# Side-chain changes in a minibinder against a Pedobacter sigma factor

A phenylalanine on one of the target's helices is the landmark of this binding site, with side chains from two binder helices gathered around its ring. The target is a sigma-70 family RNA polymerase sigma factor from Pedobacter, and the binder is a helical miniprotein of 75 residues. All structures and binding effects described here are model predictions, so experiments might tell a different story.

Target sequence: MQENIWKDIQNGDATAMKTLYRECYQNLYVHAYRMLPDKEKIKDCLHEIFCELWEKRNHIGDIAYIEAYLKTCVRNRILKEIKQNSHTENLDNIGESSEMSVYSYEQLLIESQYLEERKLKIWDAVNKLTPMQRQIISLKFYESLSYQAIAVQLQLKPRTVYNHVYAAIYTLKTALKV

Starting binder: MSLEEILEELKKSSKNPEIRPILQKMLDIAREFAEEGGMDETDVLIILLVAIQMFIPINGFGEEIFEFLIDYLFQ

Structure prediction before any mutation:
Amino acid sequence: MQENIWKDIQNGDATAMKTLYRECYQNLYVHAYRMLPDKEKIKDCLHEIFCELWEKRNHIGDIAYIEAYLKTCVRNRILKEIKQNSHTENLDNIGESSEMSVYSYEQLLIESQYLEERKLKIWDAVNKLTPMQRQIISLKFYESLSYQAIAVQLQLKPRTVYNHVYAAIYTLKTALKV
Amino acid sequence: MSLEEILEELKKSSKNPEIRPILQKMLDIAREFAEEGGMDETDVLIILLVAIQMFIPINGFGEEIFEFLIDYLFQ
Repeated sequence: MQENIWKDIQNGDATAMKTLYRECYQNLYVHAYRMLPDKEKIKDCLHEIFCELWEKRNHIGDIAYIEAYLKTCVRNRILKEIKQNSHTENLDNIGESSEMSVYSYEQLLIESQYLEERKLKIWDAVNKLTPMQRQIISLKFYESLSYQAIAVQLQLKPRTVYNHVYAAIYTLKTALKV
Repeated sequence: MSLEEILEELKKSSKNPEIRPILQKMLDIAREFAEEGGMDETDVLIILLVAIQMFIPINGFGEEIFEFLIDYLFQ
């Protein structure tokens, strides 16, 4: 996906919009389906989201991570649909729809940017792990080995295996500021 | 709601048979670290994020779990 596809859409390039739709549709559909397994409601949801994106392209600011923004829009609208199904049979929901349409664009943009920035930080922090740290985590996850068994296999003291795991955690916590 | 409880609910709600074994392995690891002590929930969550990056191919499901755990970590 082109890094500047959002700018092309903002400039009125309908072909760029169709490209975005085709490249994101399947991932957005899967994202929505896991929350609400209703094919027709998902299709309507995605159609409405892309129509709104086009209509409001000059009112939404810069979008650094367009697919993440769209996933956040899908999540928000699907949660609203789920809430309406549990409440709408007995309640008036007009006020909620109006408030969400205005206030939620800024919140959705902020949330999508934070999520993508966090994903990049985690990927970058994982790349800082040593080969030994990666091997220990792989053995723990794939082979389900105890620290003792890992220590035997790698010809290390159990304390040393433990220290490598703690060092990996420390590296990641420091990079993520958690 | 604990990380263990959240992983159990994700496993129960998933209809994809390829996903449940992955979630079960993540749950087993979370329980093992909780029983061993010395690591808090954040420490366990970090290990799971690394494991997802190393083992689970990036697709709709793998990315969705990764994003869910990131949101949980930063609550």

That phenylalanine is the target's F141, approached by binder helices 2 and 3. Helix 3 also covers a hydrophobic surface that includes target V126, I137, I169 and L172, while helix 4 lies along target L115, R118, K119 and I122. Every change is made to the binder, and each variant is compared with the baseline, the best design up to that point.

## 1. E67L

E67L, in helix 4, is predicted to diminish binding. The glutamate forms a salt bridge with target K119 and rests against L115, although it also sits near the like-charged E116. Leucine keeps only the L115 contact, and the binder moves on the target. The salt bridge appears to be worth more than relief from the nearby negative charge.

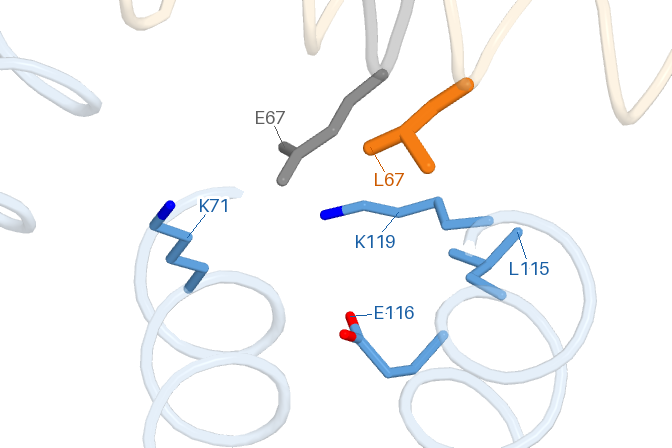
E67L beside target K71, L115, E116 and K119, with the old side chain in gray, the new one in orange and target residues in blue. Only one of the repeated predictions is pictured each time, with dashes for its possible hydrogen bonds; only those that persist from model to model count as bonds in the text.

## 2. D43T

With D43T, in helix 3, predicted affinity is far lower. The aspartate lies against target I169 and pairs with K173, whereas the threonine variant cannot be placed reliably on the target. Threonine has no charge to offer the lysine, which suggests that this pair helps anchor the helix, though the uncertain structure leaves that open.

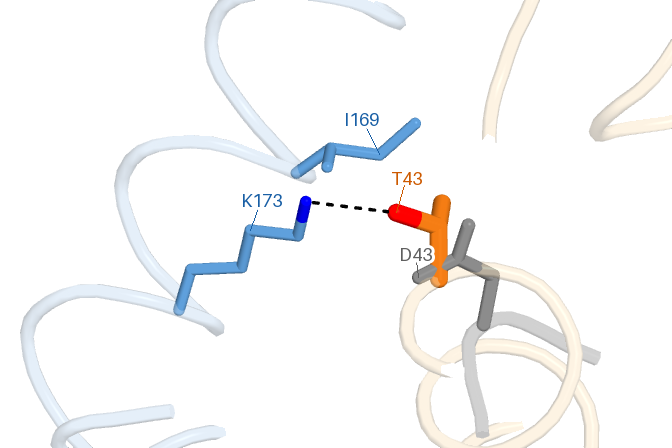
D43T with target I169 and K173.

## 3. E67R and L73A

Together, the helix 4 changes E67R and L73A are computed to be unfavorable. The binder repositions, and arginine exchanges the K119 salt bridge for one with target E111, while coming close to the positive target R75. Alanine gives up a faint contact with target L176. The effects cannot be separated, but losing the K119 pairing is a plausible cost, as with E67L.

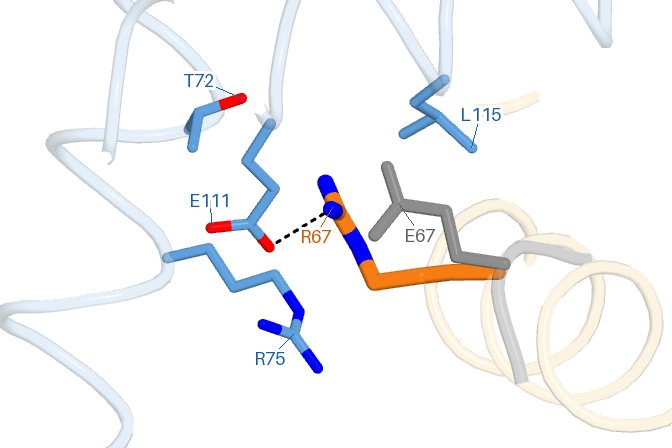
E67R with target T72, R75, E111 and L115, the old binder superimposed on the new pose.

## 4. E32D

Shortening a helix 2 side chain by E32D leaves predicted affinity about the same. Glutamate reaches target K140 to form a salt bridge, while aspartate only grazes it. Either this pair contributes little, or new contacts compensate, such as a hydrogen bond from binder E36 to the backbone of target Y147.

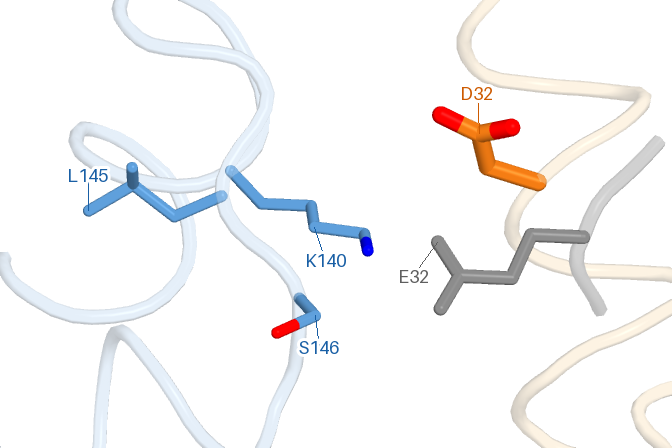
E32D with target K140, L145 and S146.

## 5. I29M

Predicted affinity is lower with I29M, in helix 2. Both side chains meet target F141, but in the variant the neighboring binder M26 loses touch with the ring. That loss also accompanies the neutral E32D, so it is a weak explanation. The compact, branched isoleucine may simply fit better than flexible methionine.

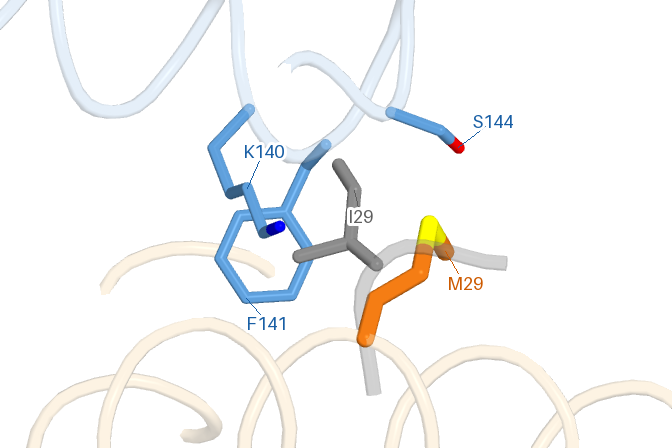
I29M with target K140, F141 and S144.

## 6. F33L

F33L, also in helix 2, is computed to be roughly neutral. Phenylalanine contacts target K140 and Y147, and leucine retains only Y147. A smaller hydrophobic group seems sufficient here, with no evident need for an aromatic ring.

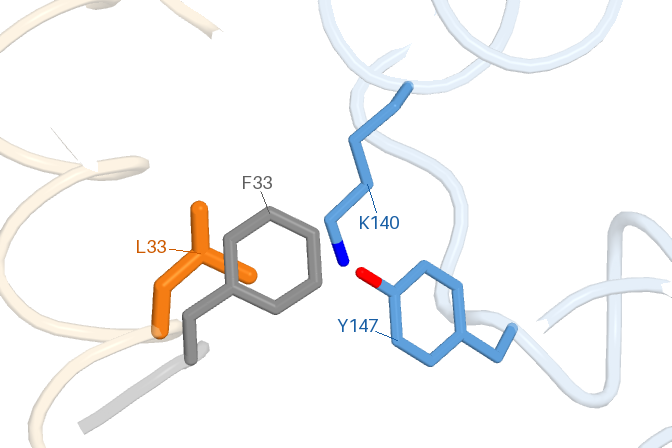
F33L with target K140 and Y147.

## 7. I29T and F74Y

Combining I29T in helix 2 with F74Y in helix 4 makes little difference to predicted binding. Threonine stays against target F141 and adds K140. Tyrosine keeps the phenylalanine's contacts with target R118 and V178, and replaces its packing against L176 with a hydrogen bond to that residue's backbone. Both changes could be harmless, or their effects could cancel.

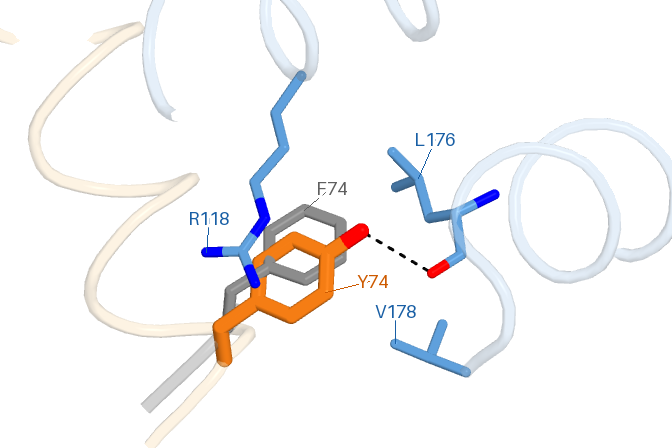
F74Y with target R118, L176 and V178, the old binder overlaid on the new pose.

## 8. A51D

Predicted affinity is essentially unchanged by A51D, in helix 3. Aspartate sits against target F141, as alanine does, and binder M54 gains a contact with target I137. A charge beside a hydrophobic ring would usually be costly, and the contacts do not explain why it is tolerated.

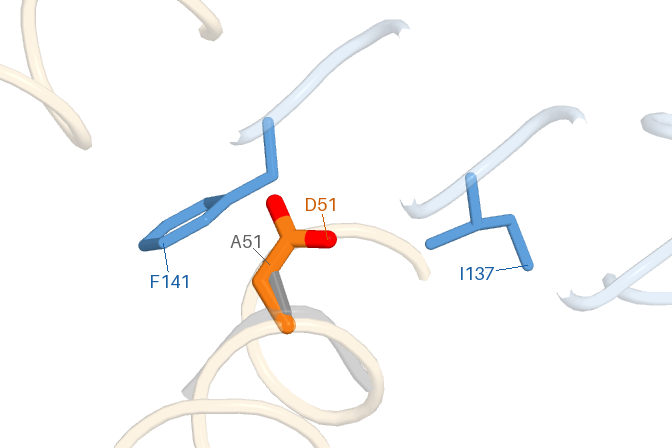
A51D with target I137 and F141.

## 9. E64M

The helix 4 change E64M is computed to be unfavorable. Glutamate lies against target H31 and hydrogen bonds to it, whereas methionine finds no lasting partner. This edge of the site seems to suit a polar group better than a hydrophobic chain of similar length.

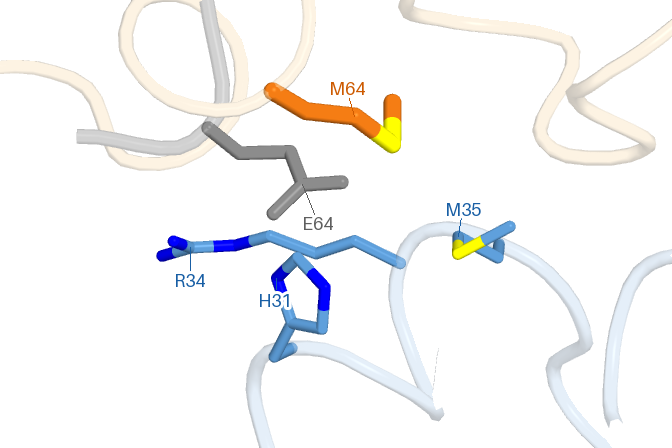
E64M with target H31, R34 and M35.

## 10. I46L

I46L, in helix 3, is predicted to boost binding. Leucine preserves the contacts with target L172 and K173 and also reaches V178, while binder M39 picks up target Y166. Leucine branches farther from the backbone than isoleucine, which may let it fill this hydrophobic corner better, and it is generally more at home in a helix. This variant becomes the baseline.

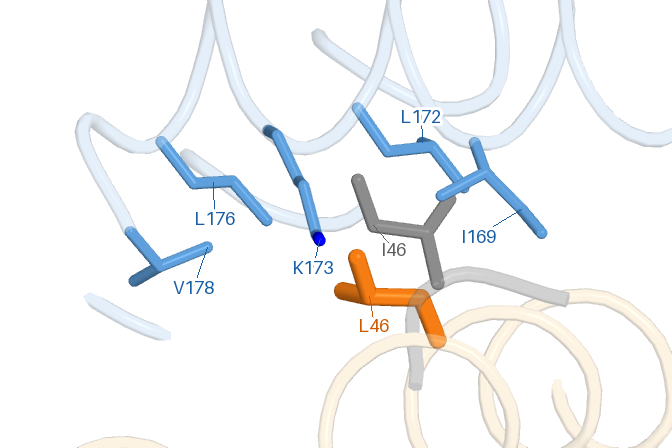
I46L with target I169, L172, K173, L176 and V178.

## 11. P57E and F74Y

Predicted affinity is higher when P57E in helix 3 is paired with F74Y in helix 4. Proline has no consistent target contact, but glutamate lies against target W123, and removing a proline may also ease the helix backbone. In this baseline F74 contacts only target R118, and tyrosine adds V178. Neither change is tested alone, so the gain belongs to the pair. Both join I46L in the new baseline.

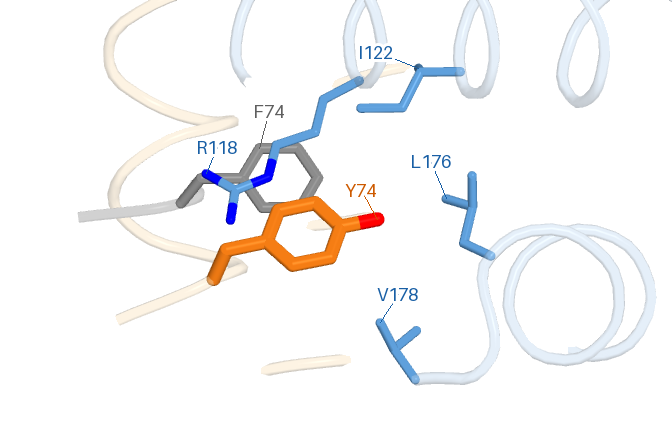
F74Y with target R118, I122, L176 and V178.

## 12. G37E

In the loop between helices 2 and 3, G37E is predicted to diminish binding. Glycine makes no regular contact, and glutamate reaches target Y162. Elsewhere, binder F55 leaves target Y142 and binder I70 leaves target L115. Glycine permits backbone angles that are difficult for other residues, so its value may lie in shaping the turn.

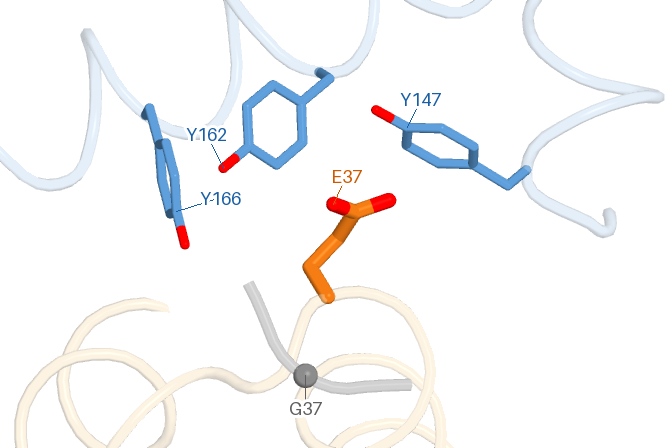
G37E with target Y147, Y162 and Y166, the old binder superimposed on the new pose.

## 13. I47L

I47L, in helix 3, gives a lower predicted affinity. Isoleucine contacts target I169, and leucine extends this to I137, F141 and V165. However, the binder settles differently: its M54, F55 and E63 lose their respective contacts with target R134, Y142 and K119. The local gain seems to come at the expense of the wider fit, so a swap favored at position 46 does not transfer to its neighbor.

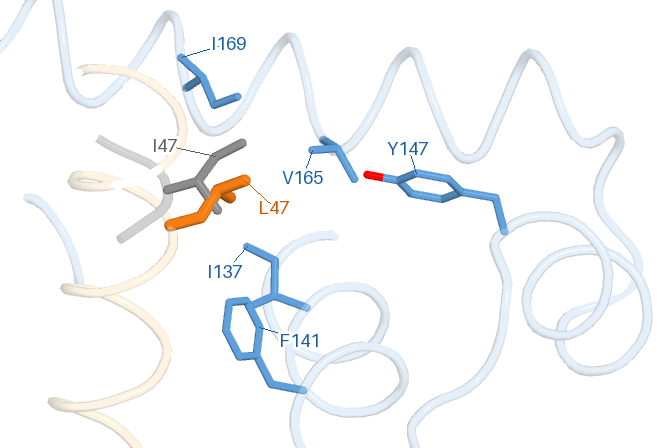
I47L with target I137, F141, Y147, V165 and I169.

## 14. G37E and L48V

The loop change G37E, combined with L48V in helix 3, is computed to be unfavorable. Glutamate now only brushes target Y162 and Y166, and neither leucine nor valine at position 48 engages the target. Binder I70 again loses target L115. Since G37E alone also lowers predicted affinity, the result says little about valine except that it brings no rescue.

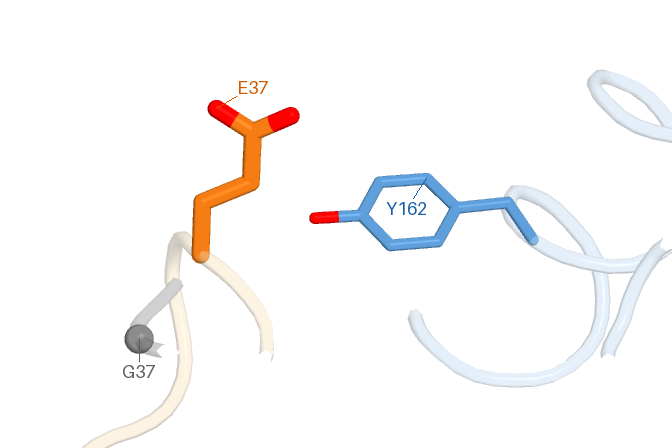
G37E with target Y162, the old binder overlaid on the new pose.

## 15. I29T

On its own, I29T in helix 2 is predicted to diminish binding. Threonine again touches target K140 as well as F141, but offers the ring less hydrophobic surface, and binder F55 loses target Y142. Together with I29M, this suggests a preference for isoleucine's size and shape. In variant 7, F74Y or the different baseline may have masked the cost.

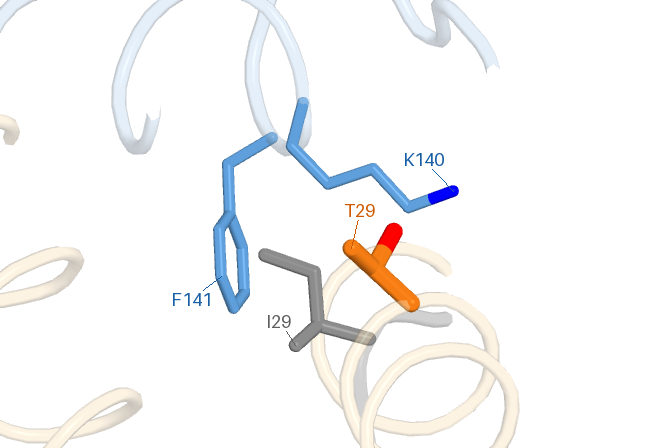
I29T with target K140 and F141.

## 16. L49P

Predicted affinity drops sharply with L49P, in the middle of helix 3. Proline sits closer against target I122 than leucine does, but the binder shifts, parting its F55 from target Y142 and its E57 from target W123. Proline cannot donate a backbone hydrogen bond, so it probably distorts a helix that carries much of the interface.

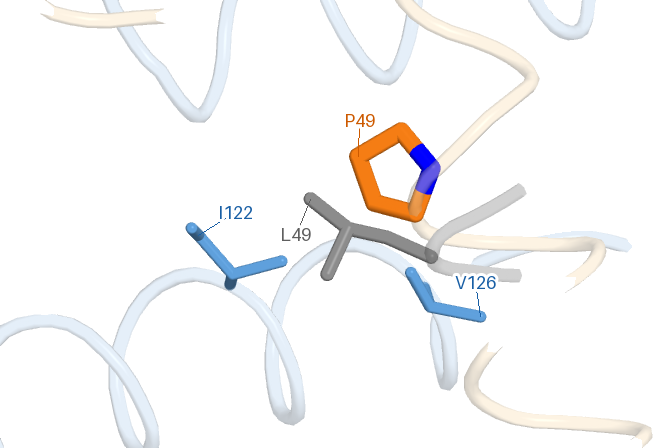
L49P with target I122 and V126.

## 17. I22W and A51L

Enlarging two side chains, by I22W in helix 2 and A51L in helix 3, is computed to be unfavorable. Tryptophan turns a marginal contact with target F141 into a firm one, and leucine touches target I137 in addition to F141. The binder is displaced, however, and its M54 and F55 lose target I137 and Y142. Crowding around the ring is a likely cause, though neither change can be singled out.

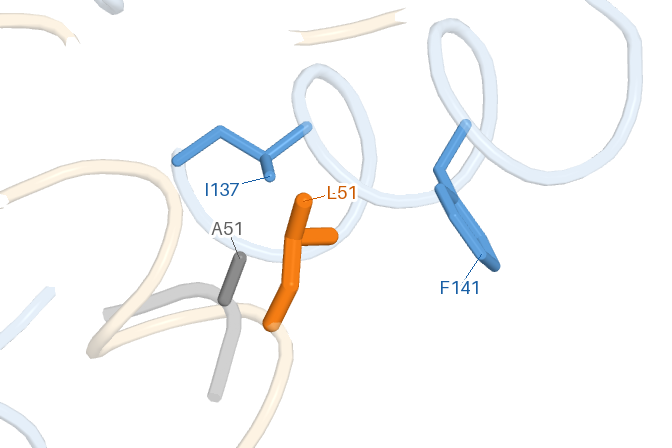
A51L with target I137 and F141.

## 18. T42S

With T42S, in helix 3, predicted affinity is lower. Threonine lightly touches target K173 and V178, and serine, lacking the methyl group, keeps neither contact. Farther away, binder E67 and I70 lose target L115, and I70 also loses R118. The methyl group may help seat the binder, but such slight local contacts do not fully explain the result.

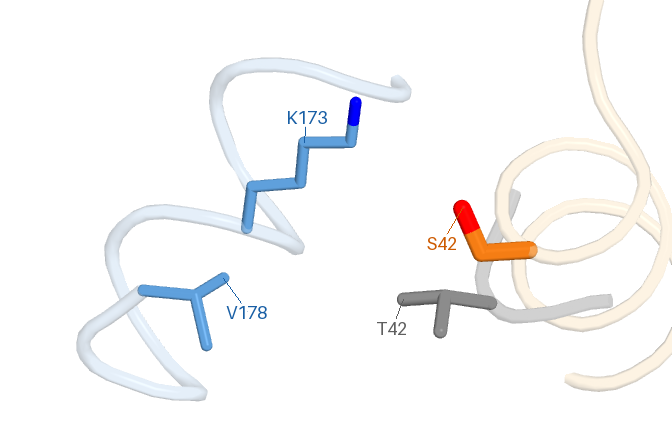
T42S with target K173 and V178.

## The resulting design

The best design overall is variant 11, which carries I46L, P57E and F74Y. Its predicted affinity is far higher than that of the starting binder, and its interface is modelled with confidence.

Final binder: MSLEEILEELKKSSKNPEIRPILQKMLDIAREFAEEGGMDETDVLLILLVAIQMFIEINGFGEEIFEFLIDYLYQ

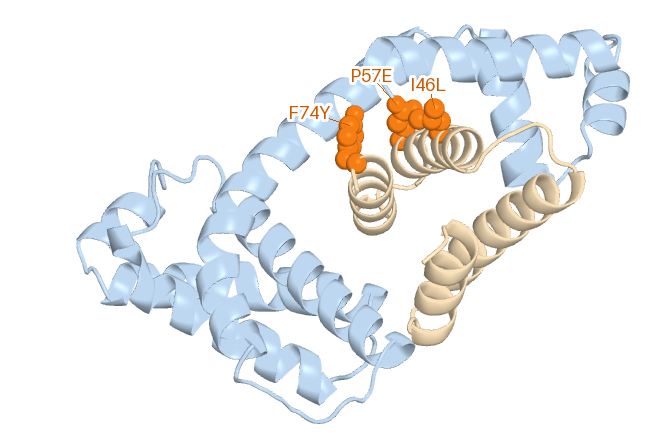
The whole final complex, with the target in pale blue, the binder in pale orange and the side chains that differ from the start as orange spheres.

## What the predictions favor at this site

The predictions favor an unbroken helix 3 with well-fitted hydrophobic side chains. Binder L46 lies against target L172, I47 against I169, V50 against V126 and I137, and M54 and F55 along the stretch from R134 to Y142. Around target F141, isoleucine is preferred at binder position 29, and position 51 accepts either of two small residues, alanine or aspartate. On helix 4, F66 and I70 cover target K119 and I122, although these two binder positions are not varied. E57 beside target W123 and Y74 beside target R118 and V178 are favored as a pair.

The polar positions differ in apparent importance. The models favor acidic residues at binder positions 43 and 67, opposite target K173 and K119, and glutamate over methionine at 64. Positions 32 and 33 are more forgiving, accepting aspartate and leucine.

Changes to avoid, on these predictions, are removing the acid at 43, placing proline in the middle of helix 3, replacing the loop glycine at 37 with glutamate, trimming T42 to serine, and adding bulk at 22 and 51 together. Extra contacts at a single position are a poor guide, since several variants gain them while losing the fit elsewhere on the target.